# Fitting a nanobody to a Deinococcus cupin

How does a binder grip a surface where nonpolar side chains sit among charged ones? Covering the first is favorable, but stripping water from the second has a cost. That is the problem posed by our target, a quercetin dioxygenase-like cupin family protein from Deinococcus. Every structure and binding outcome here is computed, and none is measured.

The target: MKAVVRNWKDVPAEEPAPGVTRKYVHGEQAMVAQFELGGGSVVLWHEHPHEQISVIVSGRLRFEFGSPDAPDIMEAAAGDTVVIPGGLPHRVTVLEGARVLDVFAPPREDWTLARVEATDAG

The starting nanobody: QLQLVETGGGLVKPGGSLRLSCVVSGFIVNDAAMAWVRQAPGKELEWVSDISEKDKKPYYADSVKGRFTISTDNAKNTLYLQMSSLKPEDTAVYYCARFDGSDYGFLSYWGQGTQVTVSS

Computed backbone of the complex, before any changes:
């Protein structure tokens, strides 16, 4: 049970979709993901049980929350922090290319399991 | 196996119209959220429009609202983008893309793209 130091330059990059670069590090109870999101990228309506805190490092994004029929709409830019409770449906439109740090609690096990399977496939 | 094939691009004068088509196979077009994304020369990818899988609710980028219309024809398994009042700024490669259906919201399946050029 030891602390570790990681630098983003040494974290493997993934490209889950064109225009999206994802890196993440995690412990047992929390994950931080760094996203590079090209302008015009869209994260369509979805939800997940993990609480998410998005820290906008640069760029500009439009968030929609709750219901597609009557969403709560907010914009966020550099310096803003967006708290998304677990289970809250949301959609994100990247208005200007952005770097975002997403904190998840608990960690996104769907990402960590998929990476292990891709790299350890014999 | 999933395929998305765009057609309908071409050269058009400012103020003109084009309709882009994306014929899909391996899935039913109305069973997935679908999108149009474009890339102008030297620029990043730019989301243009998307349409939800169930209620077919359309969404548009501010730059194209009132000029472009997204739609589907399930009988032909085809996604459309009707473009009107075209401007030189609309010049780009246009891609048809499909939402992956995961709890993360990314567009994971893409066509080859079709070139749209708006020029005198």
């Amino acid at each position: 049970m030891k602390a570790v130091v990681r630098n983003w330059k040494d974290v493997p990059a993934e490209e889950p979709a064109p225009g999206v670069t994802r890196k993440y590090v995690h412990g047992e109870q929390a994950m931080v993901a760094q996203f590079e999101l090209g302008g015009g990228s869209v994260v369509l309506w979805h939800e997940h049980p993990h609480e998410q805190i998005s820290v906008i490092v640069s760029g500009r994004l439009r968030f929609e929350f709750g219901s597609p029929d009557a969403p709560d709409i907010m914009e966020a830019a550099a310096g803003d922090t967006v708290v998304i409770p677990g289970g809250l449906p949301h959609r994100v439109t990247v208005l200007e290319g952005a770097r975002v740090l997403d904190v998840f609690a608990p960690p996104r096990e769907d990402w960590t399991l998929a990476r292990v399977e891709a790299t350890d496939a014999g | 196996q999933l395929q998305l094939v765009e057609t309908g691009g071409g050269l058009v004068k400012p103020g003109g119209s084009l309709r882009l088509s994306c014929v899909v196979s391996g899935f039913i077009v109305n069973d997935a959220a679908m999108a149009w994304v474009r890339q102008a020369p030297g620029k990043e990818l730019e989301w243009v429009s998307d349409i939800s899988e169930k209620d077919k609710k359309p969404y548009y980028a501010d730059s194209v609202k009132g000029r472009f219309t997204i739609s589907t024809d399930n009988a032909k398994n085809t996604l459309y983008l009707q473009m009107s009042s075209l401007k030189p700024e609309d010049t780009a490669v246009y891609y048809c893309a499909r939402f992956d259906g995961s709890d993360y919201g990314f567009l994971s399946y893409w066509g080859q793209g079709t070139q749209v050029t708006v020029s005198s």

Numbering runs sequentially along each chain, without an antibody scheme. We begin with no reliable placement of the nanobody on the target.

## G105→Y and L107→M

This CDR3 variant is predicted to bind less avidly than the start. Neither design docks convincingly, so contacts cannot tell us why. We keep the start.

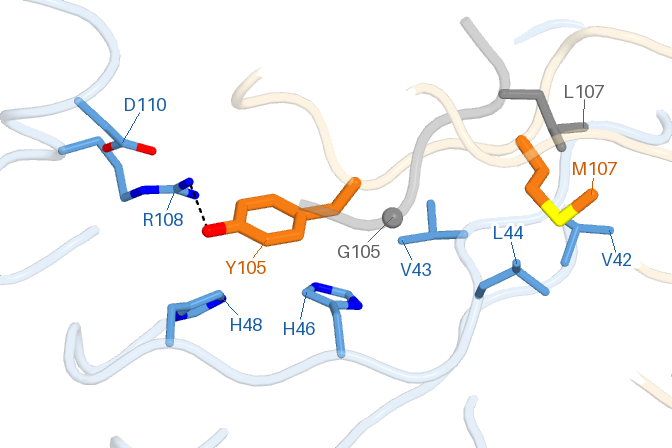
G105→Y and L107→M near target V42, L44 and H46, with old side chains gray, new ones orange and target residues blue. In every panel, a dashed line is a polar contact in that particular model; the text goes by what most predictions agree on, which may be fewer bonds.

## D50→S and Y104→F

With these changes, predicted binding comes out weaker. CDR2 loses a charge and CDR3 a hydroxyl, but there is no dependable interface to interpret, and both changes are dropped.

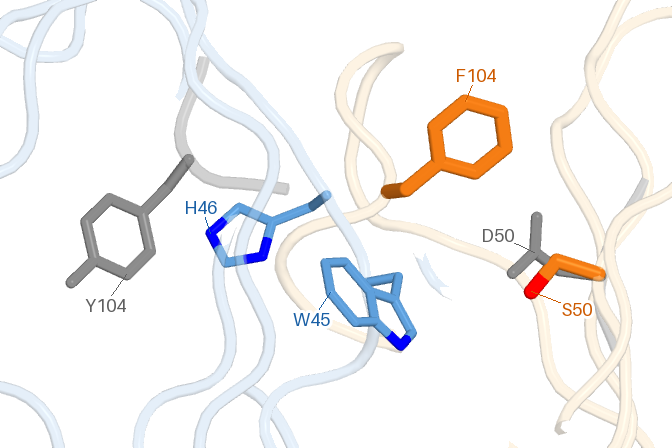
D50→S and Y104→F with target W45 and H46, the old binder overlaid on the new pose.

## D50→L and G105→R

The model predicts that this pair weakens binding. Removing an acid from CDR2 and adding a base to CDR3 leaves the placement unresolved, and the start stands.

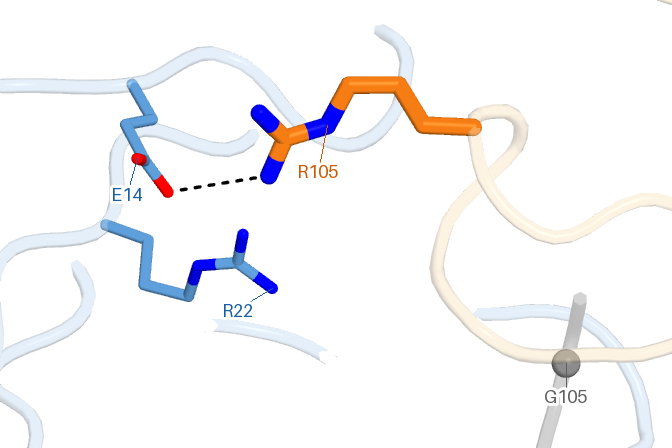
G105→R with target E14 and R22, the old binder overlaid on the new pose.

## Y59→E and F99→Y

These changes are expected to render the nanobody less potent at binding. CDR2 trades a ring for an acid and CDR3 gains a hydroxyl, again without trustworthy contacts. We keep neither.

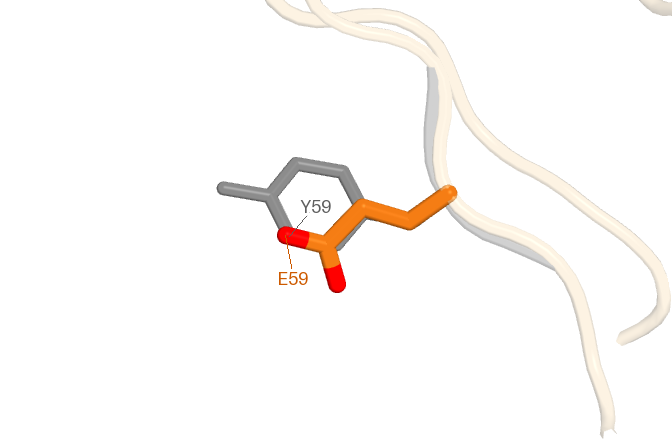
Y59→E, the old binder overlaid on the new pose, with no target residue close enough to draw.

## K57→Y and Y104→P

When this pair is modeled, the complex is stabilized, and a credible pose appears. Y57 in CDR2 rests against target P68 and D69, while P104 in CDR3 meets target H46. Aromatic rings pack well on proline, and a proline can stiffen a loop, so either change could contribute. This becomes the best design so far.

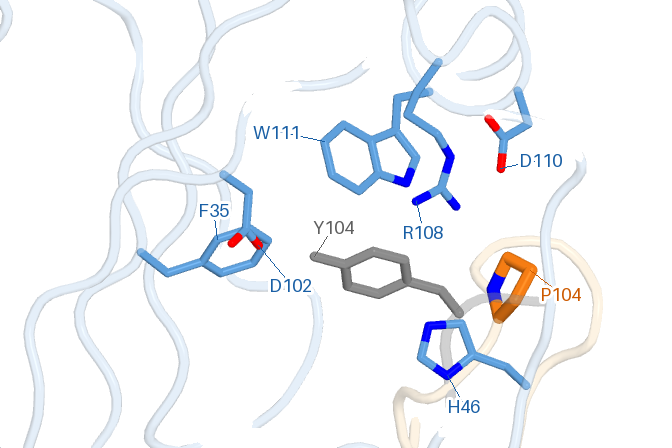
Y104→P among target F35, H46, R108 and W111.

## G105→Y and S108→V

Predicted affinity for this variant goes up sharply. Binder G105 already shares a backbone hydrogen bond with target L44; tyrosine keeps it and adds packing against that leucine. Binder S108 only grazes target P16, whereas valine settles on target A17.

The pose also shifts. In the binder's framework, E44 hydrogen-bonds to the backbone of target G97, L45 pairs backbones with target G40, and W47 leans on that glycine, while a few earlier contacts go.

Y105 also appears in an earlier losing variant, so its value may depend on its neighbors. We carry both changes forward.

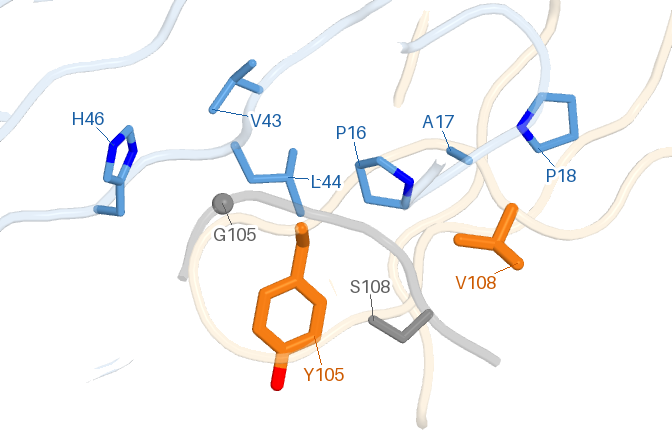
G105→Y and S108→V with target P16, A17, L44 and H46.

## F99→V and P104→I

This variant is predicted to bind far less avidly than the best design so far. Beforehand, binder F99 covers target V42 and L44, and P104 lies against target V43 and H46; afterward, no reliable pose remains. Valine may be too short to replace the ring, or isoleucine may reshape the loop. Both are discarded.

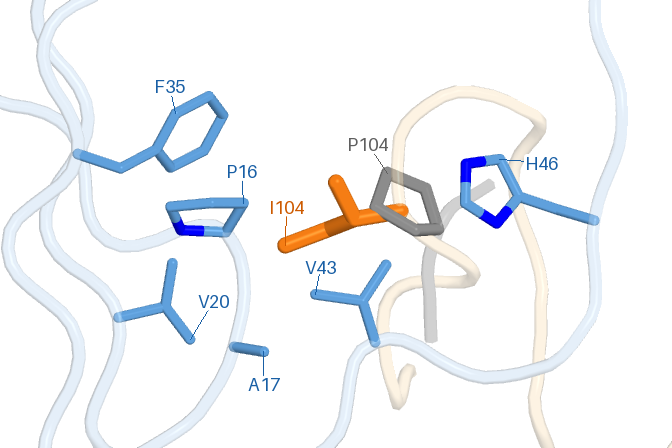
P104→I near target F35, V43 and H46.

## S102→G and P104→Y

With this pair, computed binding comes out about equal. Binder position 102 has no consistent contact either way. Tyrosine at 104 exchanges proline's partners, target V43 and H46, for packing on target P16 and R22 and a hydrogen bond to that arginine. Proline therefore seems replaceable here, but without a gain we retain S102 and P104.

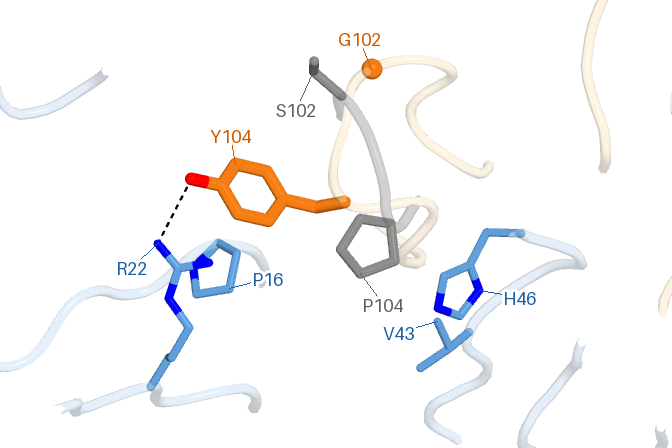
S102→G and P104→Y with target P16, R22, V43 and H46.

## Y57→F and F99→N

The model predicts that these changes greatly weaken the interface. Binder F57 still lies on target P68 but lacks the hydroxyl to bond with its backbone. Binder N99 merely brushes target L44, where phenylalanine covers both V42 and L44. A small amide probably suits that greasy patch poorly, though the two losses cannot be separated. Neither change stays.

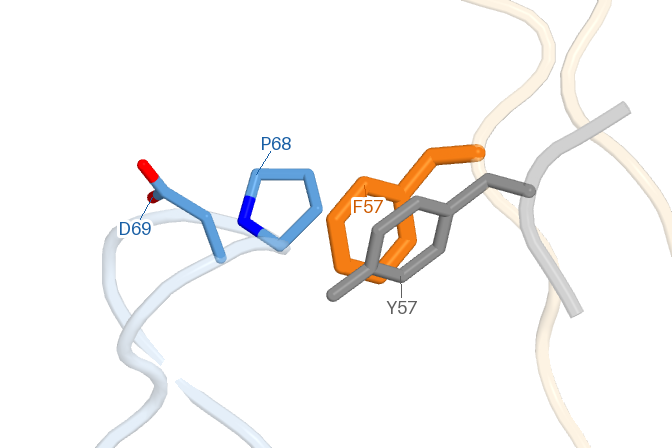
Y57→F beside target P68 and D69.

## A33→G and Y105→H

This pair is expected to render the nanobody much less potent at binding. In CDR1, glycine loses alanine's light touch on target L44. Binder H105 moves to target V43, giving up tyrosine's packing and backbone bond with L44. The pose shifts and the framework's bonds to target G40 and G97 vanish, suggesting that holding L44 helps position the whole binder. We drop both.

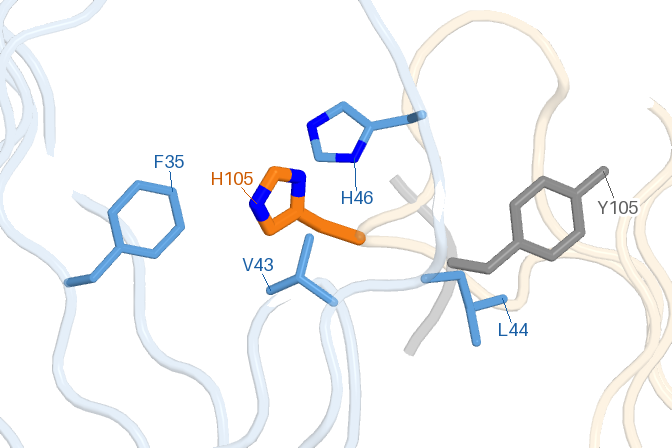
Y105→H with target F35, V43, L44 and H46.

## D50→Y and Y59→A

When these CDR2 changes are modeled, the complex is severely destabilized. Binder D50 forms a salt bridge with target R91, while Y59 lies along that arginine and hydrogen-bonds to target W45. The replacements remove the charge at 50 and the ring at 59, plausibly explaining why the variant finds no settled pose. Both are rejected.

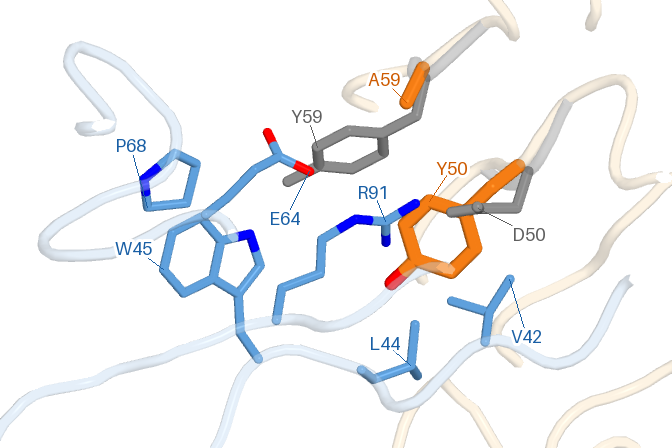
D50→Y and Y59→A with target L44, W45 and R91, the variant overlaid on the earlier pose.

## Y57→A and D103→H

Predicted affinity for this variant goes down steeply. Binder A57 loses tyrosine's packing and hydrogen bond with target P68. At binder position 103, histidine skims target H46, E47, R108 and D110 much as aspartate does, adding W111. The missing ring is the more visible loss, although the altered charge may matter too. We keep neither.

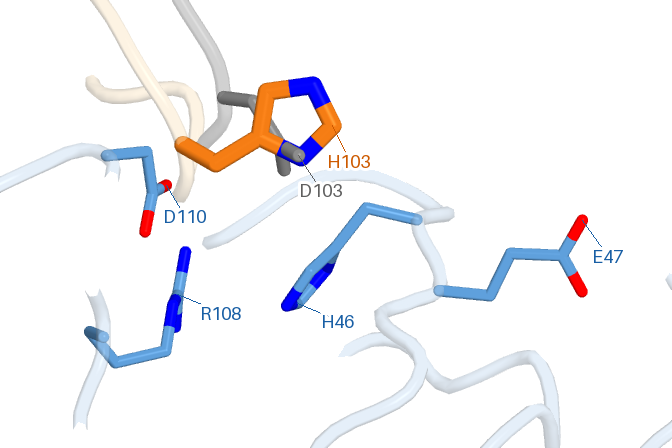
D103→H near target H46, E47, R108 and D110.

## D50→W and D103→T

This variant is expected to bind far less avidly, and its placement becomes uncertain. Bulky, neutral tryptophan cannot reproduce binder D50's salt bridge to target R91. Binder D103 makes only glancing contacts, yet its replacement again accompanies a large loss, so it may share the blame. Both aspartates stay.

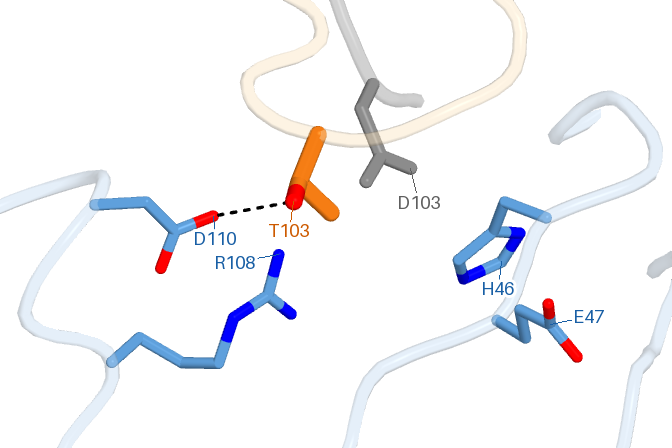
D103→T near target H46, E47, R108 and D110.

## D100→G and V108→G

With these CDR3 glycines, predicted binding comes out stronger than for the best design so far. Local contacts do not explain it: binder position 100 has no lasting partner before or after, and 108 trades packing on target A17 for a faint touch on P18.

Perhaps glycine's flexibility lets the loop resettle. Binder S102 gains a hydrogen bond to the backbone of target P16, and binder A33 closes on target L44. Against that, binder Y57 loses its hydrogen bond, P104 loses its packing, and D62 approaches the like-charged target E75. We carry both glycines forward.

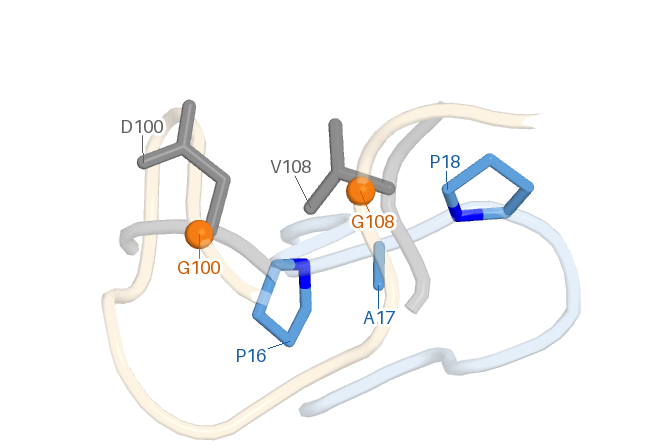
D100→G and V108→G with target P16, A17 and P18.

## I28→T and L107→M

The model predicts that this pair weakens the interface considerably. Position 28 in CDR1 has no regular contact in either design. Binder M107 presses on target A17 and P18, which leucine only grazes, but the pose shifts and the framework's bonds to target G40 and G97 break. Closer local packing may cost the wider fit. Neither change is kept.

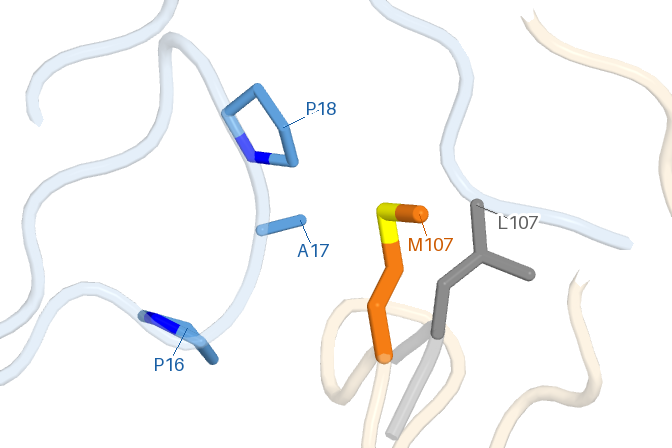
L107→M with target P16, A17 and P18, the old binder overlaid on the new pose.

## Y59→A and G108→S

Predicted affinity for this variant goes down. Binder A59 loses the hydrogen bond to target W45 and scarcely reaches R91, while binder S108 only brushes target P16 through P18. The salt bridge from binder D62 to target R62 also disappears. Losing the tyrosine is a plausible cause, though not an isolated one. We discard both.

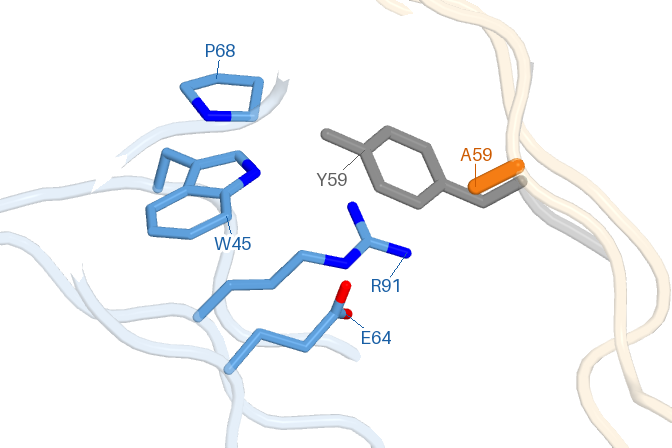
Y59→A with target W45, E64, P68 and R91.

## K57→Y, D100→G, Y104→P, G105→Y and S108→G together

The best design overall carries these five changes. It has a confidently modeled interface and is predicted to bind far better than the start.

Its sequence: QLQLVETGGGLVKPGGSLRLSCVVSGFIVNDAAMAWVRQAPGKELEWVSDISEKDKYPYYADSVKGRFTISTDNAKNTLYLQMSSLKPEDTAVYYCARFGGSDPYFLGYWGQGTQVTVSS

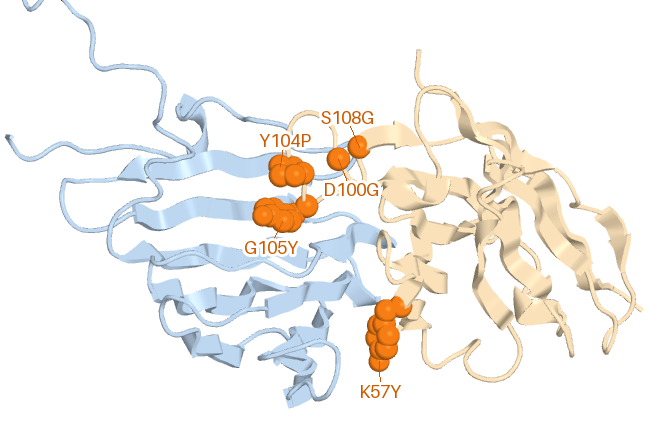
The whole final complex, target pale blue and binder pale orange, with side chains that differ from the start as orange spheres.

So what does this target want? Because the changes come in pairs, the lessons for single positions are inferences. The predictions favor aromatic cover for the nonpolar patch from target V42 to L44, supplied by binder F99 and Y105 with help from A33. Binder W47, F106 and W110, never varied, extend the packing, and backbone hydrogen bonds to target G40, L44 and G97 appear to hold it in register.

Around target R91, the predictions favor an acid at binder position 50 and tyrosine at 59. They also lean toward tyrosine at 57, aspartate at 103 and glycines together at 100 and 108, while 104 can accommodate proline or tyrosine. They disfavor variants that shrink the binder's rings at 57, 59, 99 or 105, remove the charge at 50, or put methionine at 107, and they warn against buying one new contact at the price of the framework's grip.